Interviewer: The target is archaeal uS10, a protein of the small ribosomal subunit.

Its sequence: MKISLSGTDVKKVDNVCTEIRQLAGRTGVEMKGPIPLLTKRLIVPIRKAPNGAGTATWDRWEMRVHRRLIYIDADERTIRQVMRIQLPDGINIEVKLQS

The starting minibinder, 87 residues long: DDDDDFDFDVPFIDDNGNAVIATLEQDGDGSYTISIFRIPDIDEELLDRSYRRLRRLYRRLERRRGNSKVDRLFLAVLRSLLDRARR

Folding the sequences together gives this model.
Amino acid sequence: MKISLSGTDVKKVDNVCTEIRQLAGRTGVEMKGPIPLLTKRLIVPIRKAPNGAGTATWDRWEMRVHRRLIYIDADERTIRQVMRIQLPDGINIEVKLQS
Amino acid sequence: DDDDDFDFDVPFIDDNGNAVIATLEQDGDGSYTISIFRIPDIDEELLDRSYRRLRRLYRRLERRRGNSKVDRLFLAVLRSLLDRARR
Repeated sequence: MKISLSGTDVKKVDNVCTEIRQLAGRTGVEMKGPIPLLTKRLIVPIRKAPNGAGTATWDRWEMRVHRRLIYIDADERTIRQVMRIQLPDGINIEVKLQS
Repeated sequence: DDDDDFDFDVPFIDDNGNAVIATLEQDGDGSYTISIFRIPDIDEELLDRSYRRLRRLYRRLERRRGNSKVDRLFLAVLRSLLDRARR
């Protein structure tokens, strides 16, 4: 089982990684990672409100997406606990079930 | 059977009362991808529609012969969602 975590708040992402490590320990399954993947930088152009000069300007918001990869040798008990993880706002969990 | 691709969303309320969505997808190689993230609120029509689809999918896969370990893990995901969706 492969778990990919991504989010804009690195502390929240890492806290979820810790929770996953704890649930793997409680269920007695092997875990590899968390493996830090390259942080994505997303640039979002944003139109600023017009300034006093009457010229519209724009600003650039950078969104950094922190990513972690975890491998778990999962069973049904483990995956039921993964589904119960308390997900912080702004975090995406992607679970890939593959043989 | 493995050619029955699907991609749909299942909203549910987590243990803290937060609205969450699970996106369920079967890939062309027979693997499954579940993406989970928080959402601001749940549409009642989406909840009803998703629960009916989820129950139909669960029953179809549960009755199928030749389920692999991966299929059984996915059934456990579906069961967890059914228990939380309360319908």

Where do they meet?

Designer: The binder's third strand pairs with a target strand, making backbone hydrogen bonds to target Ile93, Val95 and Leu97. The binder's second helix lies against a target helix carrying Ile79, Met83 and Arg84, and a target loop with Gln86 and Leu87 borders the site. All structures and outcomes here are computed predictions, so experiments might show something different.

Interviewer: Each variant is compared with the baseline, the best design so far. What do the binder replacements L73M and L81R do?

Designer: Both sit in the second helix, where Leu73 touches target Asp75, Glu76, Ile79 and Leu97, and Leu81 rests against target Met83. The predicted effect is strongly negative. No reliable bound arrangement emerges. A charge beside the nonpolar methionine is a plausible cause, though neither replacement is tested alone.

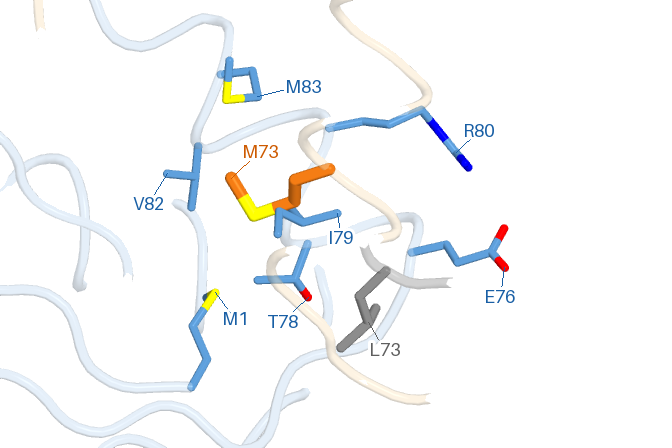
L73M overlaid on the baseline pose, with the old side chain gray, the new one orange, and target residues including Glu76, Ile79 and Met83 blue. Only one of the repeated predictions is pictured each time, with dashes for its possible hydrogen bonds; the text follows the consensus of the predictions, so the two can differ.

Interviewer: What about D14N with N16K?

Designer: Asp14, in the first strand, grazes target Gln86, while loop residue Asn16 hydrogen-bonds to it. This is a much poorer predicted binder. Asn14 stays marginal, Lys16 merely leans on the glutamine, and binder Arg38 loses its hydrogen bond to the target Leu87 backbone. Added positive charge may be unwelcome near the target's arginines.

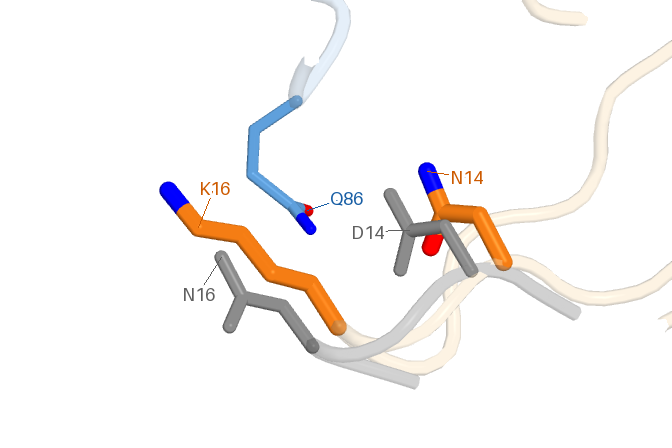
N16K and D14N beside target Gln86.

Interviewer: And D15N with V70E?

Designer: Loop residue Asp15 forms a salt bridge with target Arg84, and helical Val70 contacts target Leu97, Gln98 and Ser99. The predicted effect is sharply negative. The bridge disappears, as does binder Arg38's hydrogen bond, while Glu70 keeps valine's neighbours. Either losing the charge pair or placing a carboxylate against leucine could be responsible.

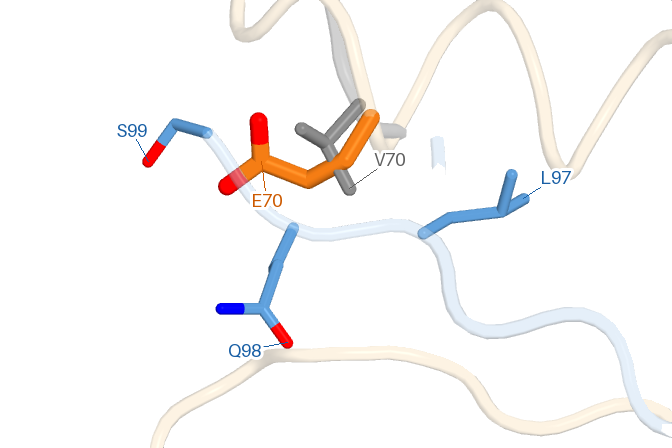
V70E with target Leu97, Gln98 and Ser99.

Interviewer: How do S31Y and I36F fare?

Designer: Both are on the third strand. Ser31 touches target Gln98, while Ile36 meets target Met83 and pairs its backbone with target Ile93. Predicted binding is essentially unchanged. The rings add packing against target Lys96 and Ile93 respectively, but binder Asp27 loses its salt bridge to that lysine, so gains and losses may cancel.

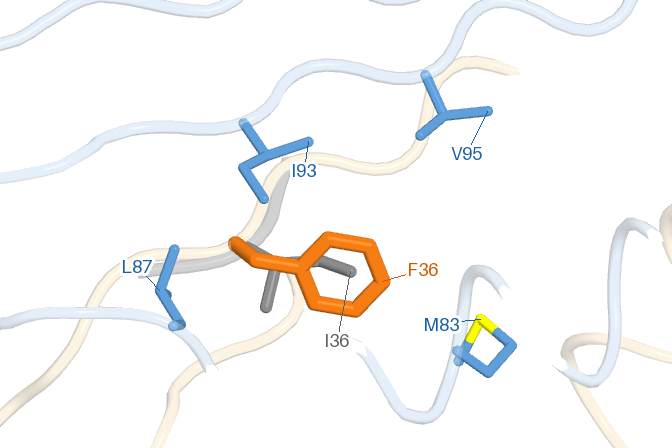
I36F among target Met83, Leu87, Ile93 and Val95.

Interviewer: What happens with S35R and R84M?

Designer: Strand residue Ser35 only brushes the target strand. The binder's helical Arg84 hydrogen-bonds to the target Met83 backbone, close to the like-charged target Arg84. The predicted effect is neutral. Arg35 gains a salt bridge with target Glu94, and Met84 lies against target Met83 and Arg84. The lost hydrogen bond perhaps offsets the more favorable charges.

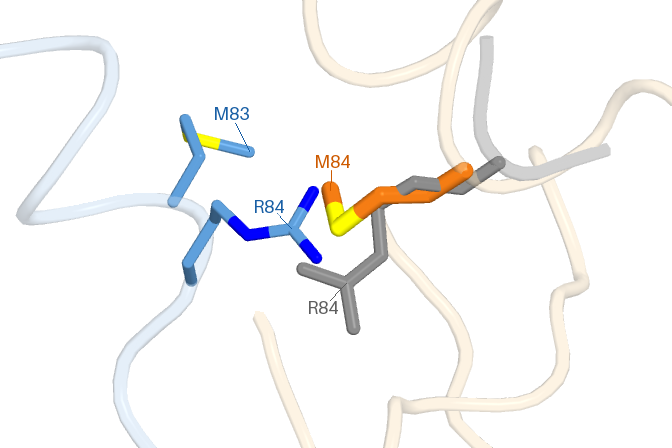
Binder R84M beside target Met83 and Arg84.

Interviewer: And I36Y with V77L?

Designer: Ile36 and helical Val77 both contact target Met83, and Val77 also meets target Ile79. The variant is a far poorer predicted binder. Tyr36 hydrogen-bonds to the target Val82 backbone and Leu77 keeps valine's partners, but binder Ile34 loses its packing against target Val95. Two larger side chains may crowd the interface.

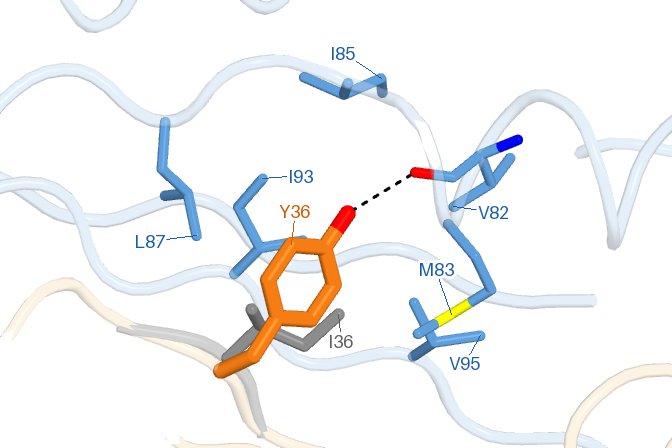
I36Y with target Val82, Met83, Leu87 and Ile93.

Interviewer: What do S31R and L81R give?

Designer: Ser31 lies against target Gln98, and Leu81 against target Met83. The predicted effect is heavily negative, with no dependable placement of the binder. Arg81 has now appeared with two different partners and the same result, suggesting that this position resists charge.

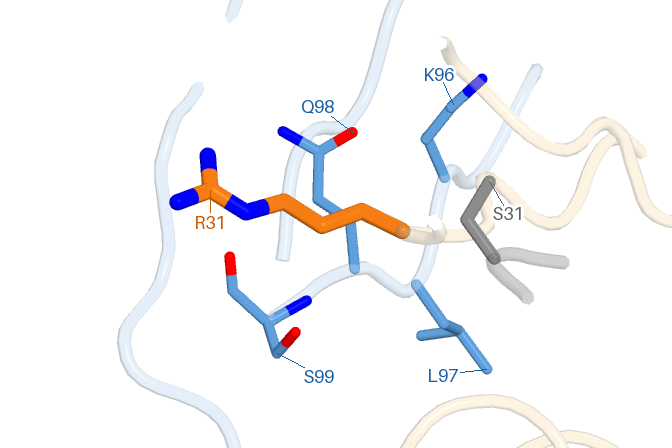
S31R overlaid on the baseline pose, near target Lys96 through Ser99.

Interviewer: How about F37Y with L81Q?

Designer: Phe37, on the third strand, skims target Leu87, Ile91 and Asn92, while Leu81 covers target Met83. A much poorer predicted binder results. Tyr37 remains peripheral and Gln81 still reaches the methionine, but binder Ser80 no longer does. I infer that even an uncharged polar group substitutes badly for Leu81.

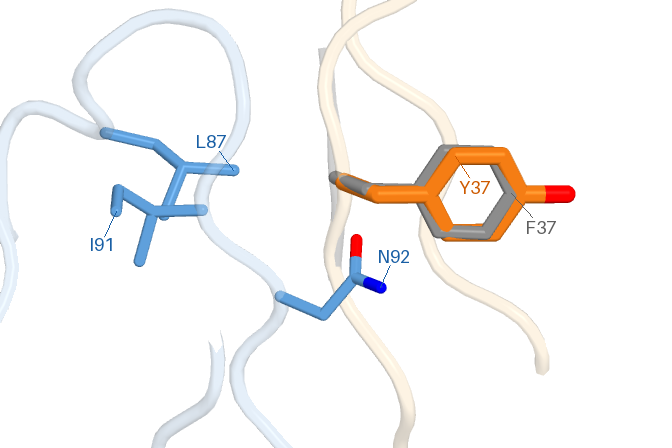
F37Y near target Leu87, Ile91 and Asn92.

Interviewer: And F37P with R38K?

Designer: Phe37 makes little contact, but its neighbour Arg38 rests on target Leu87 and Asp89 and hydrogen-bonds to that leucine's backbone. Here the predicted effect is strongly negative. Both new residues scarcely reach the target. Proline lacks an amide hydrogen and constrains the backbone, so it may distort the pairing strand.

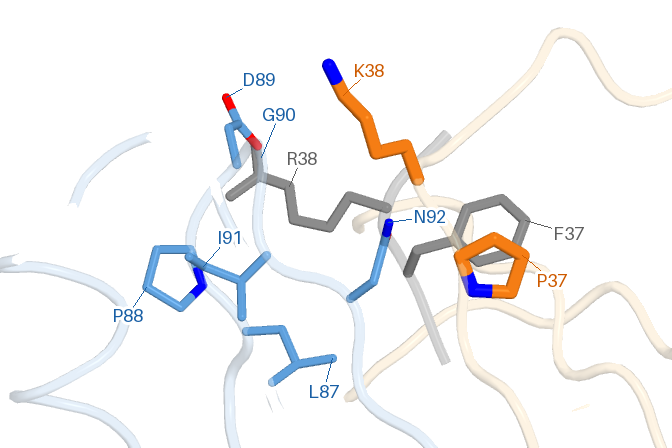
R38K and F37P along target Leu87 through Asn92.

Interviewer: What about F37M and R38V at those positions?

Designer: Again, Phe37 is peripheral and Arg38 holds the target loop. Predicted binding stays about level. Met37 makes little contact, Val38 keeps the packing without the hydrogen bond, and binder Ile36 gains contact with target Leu87 and Ile93. That bond therefore looks dispensable, at least with residues that suit a strand.

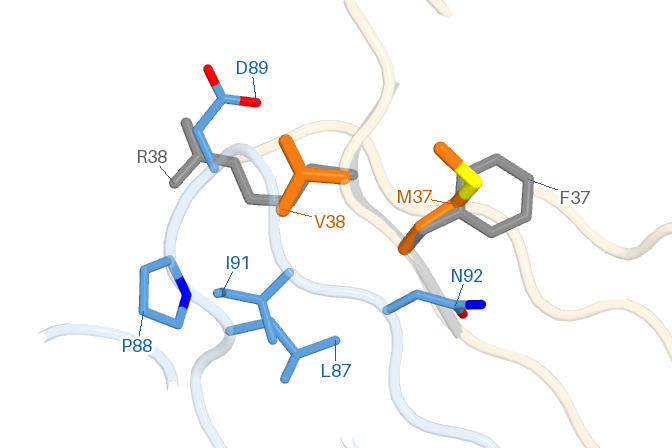
R38V and F37M with target Leu87, Asp89 and Asn92.

Interviewer: What follows from I34D and R72G?

Designer: Ile34, on the third strand, pairs its backbone with target Val95 and nestles against target Val95 and Leu97. Helical Arg72 hardly reaches target Glu76. The predicted effect is severely negative, and no convincing complex forms. Burying aspartate among nonpolar groups is probably costly, and glycine may also loosen the helix.

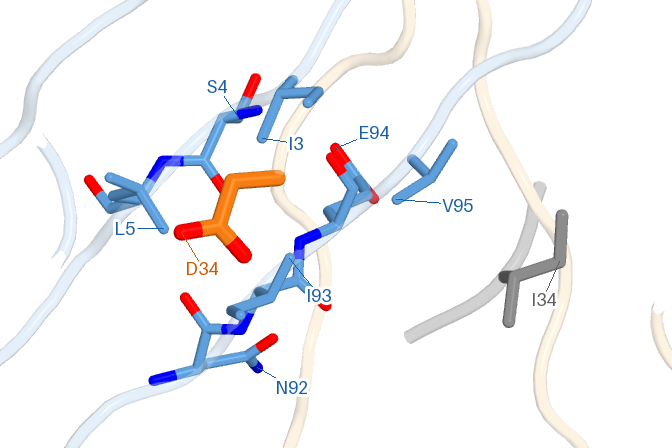
I34D overlaid on the baseline pose, with target residues including Ile93, Glu94 and Val95.

Interviewer: And V20M with F37H?

Designer: Val20, on the second strand, has no consistent target contact, and Phe37 only glancing ones. This is a better predicted binder, and it replaces the starting design as the baseline. Met20 reaches target Leu87, and binder Ile36 gains target Leu87 and Ile93, while binder Arg38 lets go of that leucine. His37 stays marginal. Methionine's longer nonpolar chain plausibly extends the hydrophobic interface, though its contribution isn't isolated.

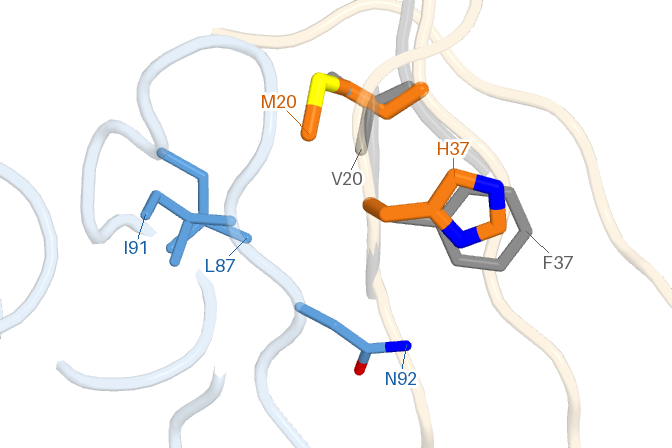
F37H and V20M with target Leu87, Ile91 and Asn92.

Interviewer: With both carried forward, what do I34E and K69F do?

Designer: Ile34 sits in the middle of the strand pairing, beside target Val95 and Leu97, whereas Lys69, in the second helix, only just reaches target Ala74. The predicted effect is strongly negative, and the binder cannot be placed with any certainty. Both acidic replacements of Ile34 give this result alongside different partners, so the likely cause is a charge where the target offers nonpolar side chains.

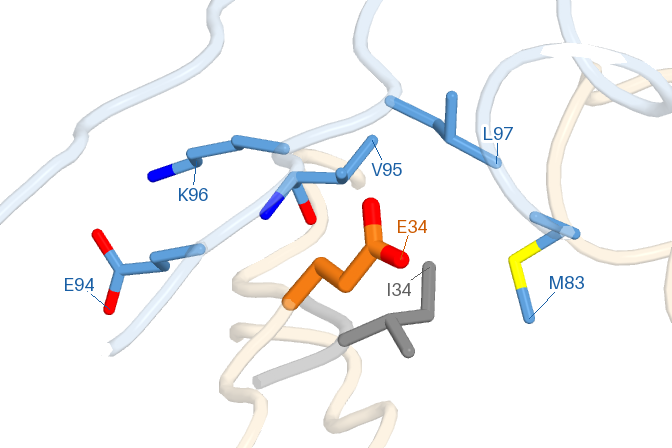
I34E overlaid on the baseline pose, with target Met83 and Glu94 through Leu97.

Interviewer: How does the variant with N16D and A76T compare?

Designer: Asn16 hydrogen-bonds to target Gln86, and helical Ala76 grazes target Ile79 and Arg80. There is no appreciable predicted change, so the baseline stays. Asp16 loses the bond, while Thr76 settles against both of alanine's neighbours, possibly compensating.

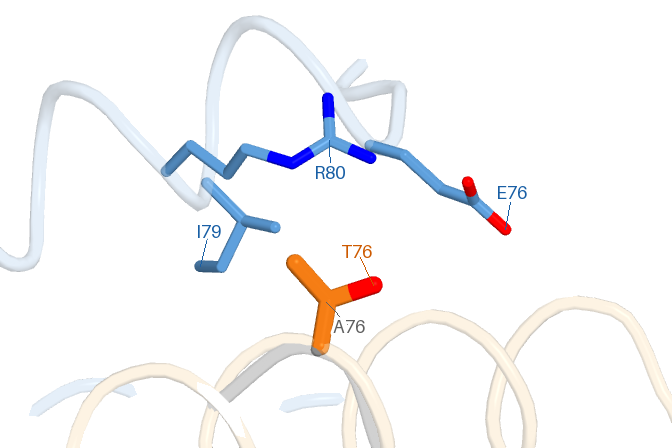
Binder A76T with target Glu76, Ile79 and Arg80.

Interviewer: What about T33N and I36L?

Designer: Both lie on the third strand, with Thr33 against target Glu94 and Ile36 now among target Met83, Leu87 and Ile93. Predicted binding is much the same. Asn33 makes only faint contact. Leu36 keeps target Met83 and the backbone pairing but gives up its other packing, while binder Ser35 gains a hydrogen bond to target Asn92. Leucine, like phenylalanine earlier, may be tolerated because it preserves a nonpolar surface against the methionine.

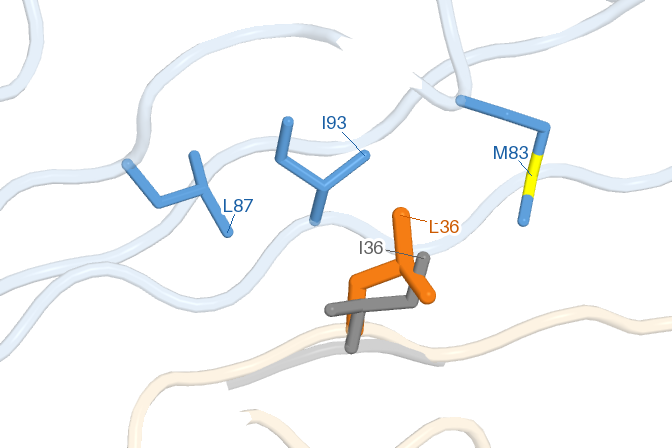
I36L with target Met83, Leu87 and Ile93.

Interviewer: And L73D with R84M?

Designer: In this baseline, helical Leu73 touches target Asp75 and Glu76. Binder Arg84 hydrogen-bonds to the target Met83 backbone and lies against target Arg84. The predicted effect is roughly neutral. Asp73 meets target Ile79 instead, and Met84 rests on target Met83 and Arg84. Binder Ala76 gains target Glu76, while binder Val77 loses target Ile79. The contacts don't explain why an aspartate is tolerated near acidic residues, though removing the repulsion between the arginines could mask a cost.

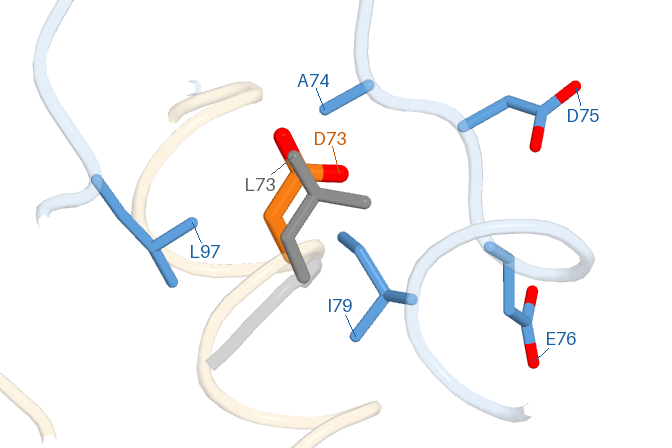
L73D near target Asp75, Glu76, Ile79 and Leu97.

Interviewer: What happens with S35H and V77R?

Designer: Ser35 lightly touches target Asn92, Ile93 and Glu94, while Val77 fits against target Ile79 and Met83 where the helices meet. This makes a far poorer predicted binder, with no trustworthy bound structure. Since position 35 accepts a large side chain in an earlier variant, suspicion falls on Arg77, which would bring both bulk and charge into a nonpolar patch.

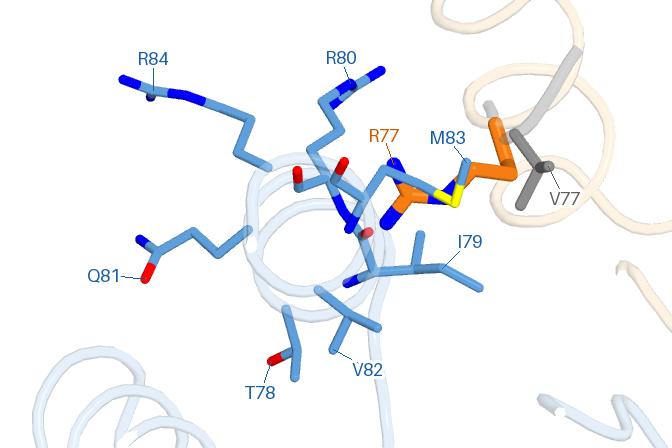
V77R overlaid on the baseline pose, along target Thr78 through Arg84.

Interviewer: And D1G with S80E?

Designer: Asp1, in the loop at the binder's amino terminus, has no lasting contact with the target. Helical Ser80 touches target Met83. The predicted effect is positive, and this variant becomes the baseline. Gly1 stays out of the interface. Glu80 keeps the methionine contact, adds packing against target Arg80 and forms a salt bridge with target Arg84. An acidic side chain suits this basic edge of the target helix, so S80E is the likelier source of the gain, although it is never tested alone.

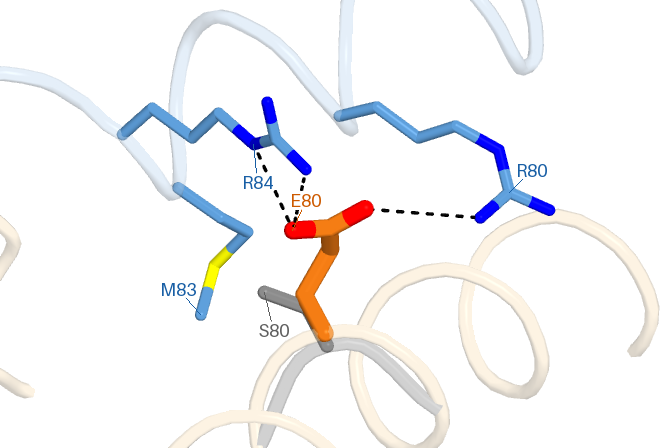
Binder S80E with target Arg80, Met83 and Arg84.

Interviewer: Which design is best overall?

Designer: That last variant, which carries D1G, V20M, F37H and S80E. It is a better predicted binder than the starting design, and its interface is modelled with confidence.

Its sequence: GDDDDFDFDVPFIDDNGNAMIATLEQDGDGSYTISIHRIPDIDEELLDRSYRRLRRLYRRLERRRGNSKVDRLFLAVLRELLDRARR

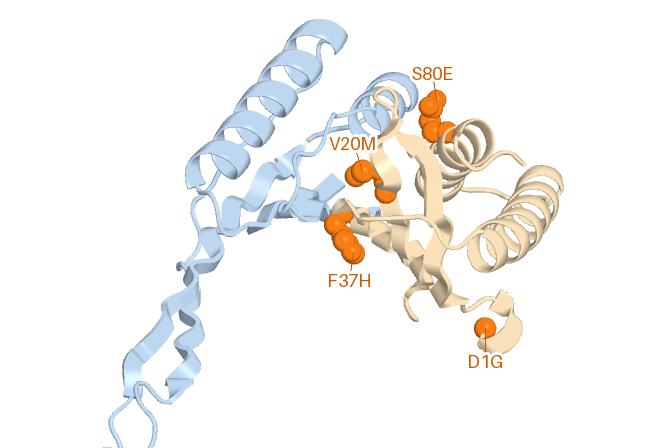
The whole final complex, with the target pale blue, the binder pale orange, and the side chains that differ from the start as orange spheres.

Interviewer: So what does this target want from a binder?

Designer: The predictions favor an intact strand pairing through binder Tyr32, Ile34 and Ile36, backed by nonpolar side chains. Binder Ile34, Val70 and Phe74 gather around target Leu97, and binder Ile36, Val77 and Leu81 around target Met83. A longer nonpolar residue at binder position 20 appears to extend that surface to target Leu87.

Around the rim, they favor acidic residues facing the target's basic ones, such as binder Glu80 with target Arg84 and binder Asp27 with target Lys96. Binder positions 33, 38 and 84 seem more forgiving, and an extra contact alone doesn't guarantee better predicted binding.

Because the replacements come in pairs, the warnings are inferences. The predictions most consistently disfavor acidic residues at binder position 34 and charged or polar ones at 81. They also argue against more bulk or charge at 77, proline in the pairing strand, and a shift toward positive charge across positions 14 to 16.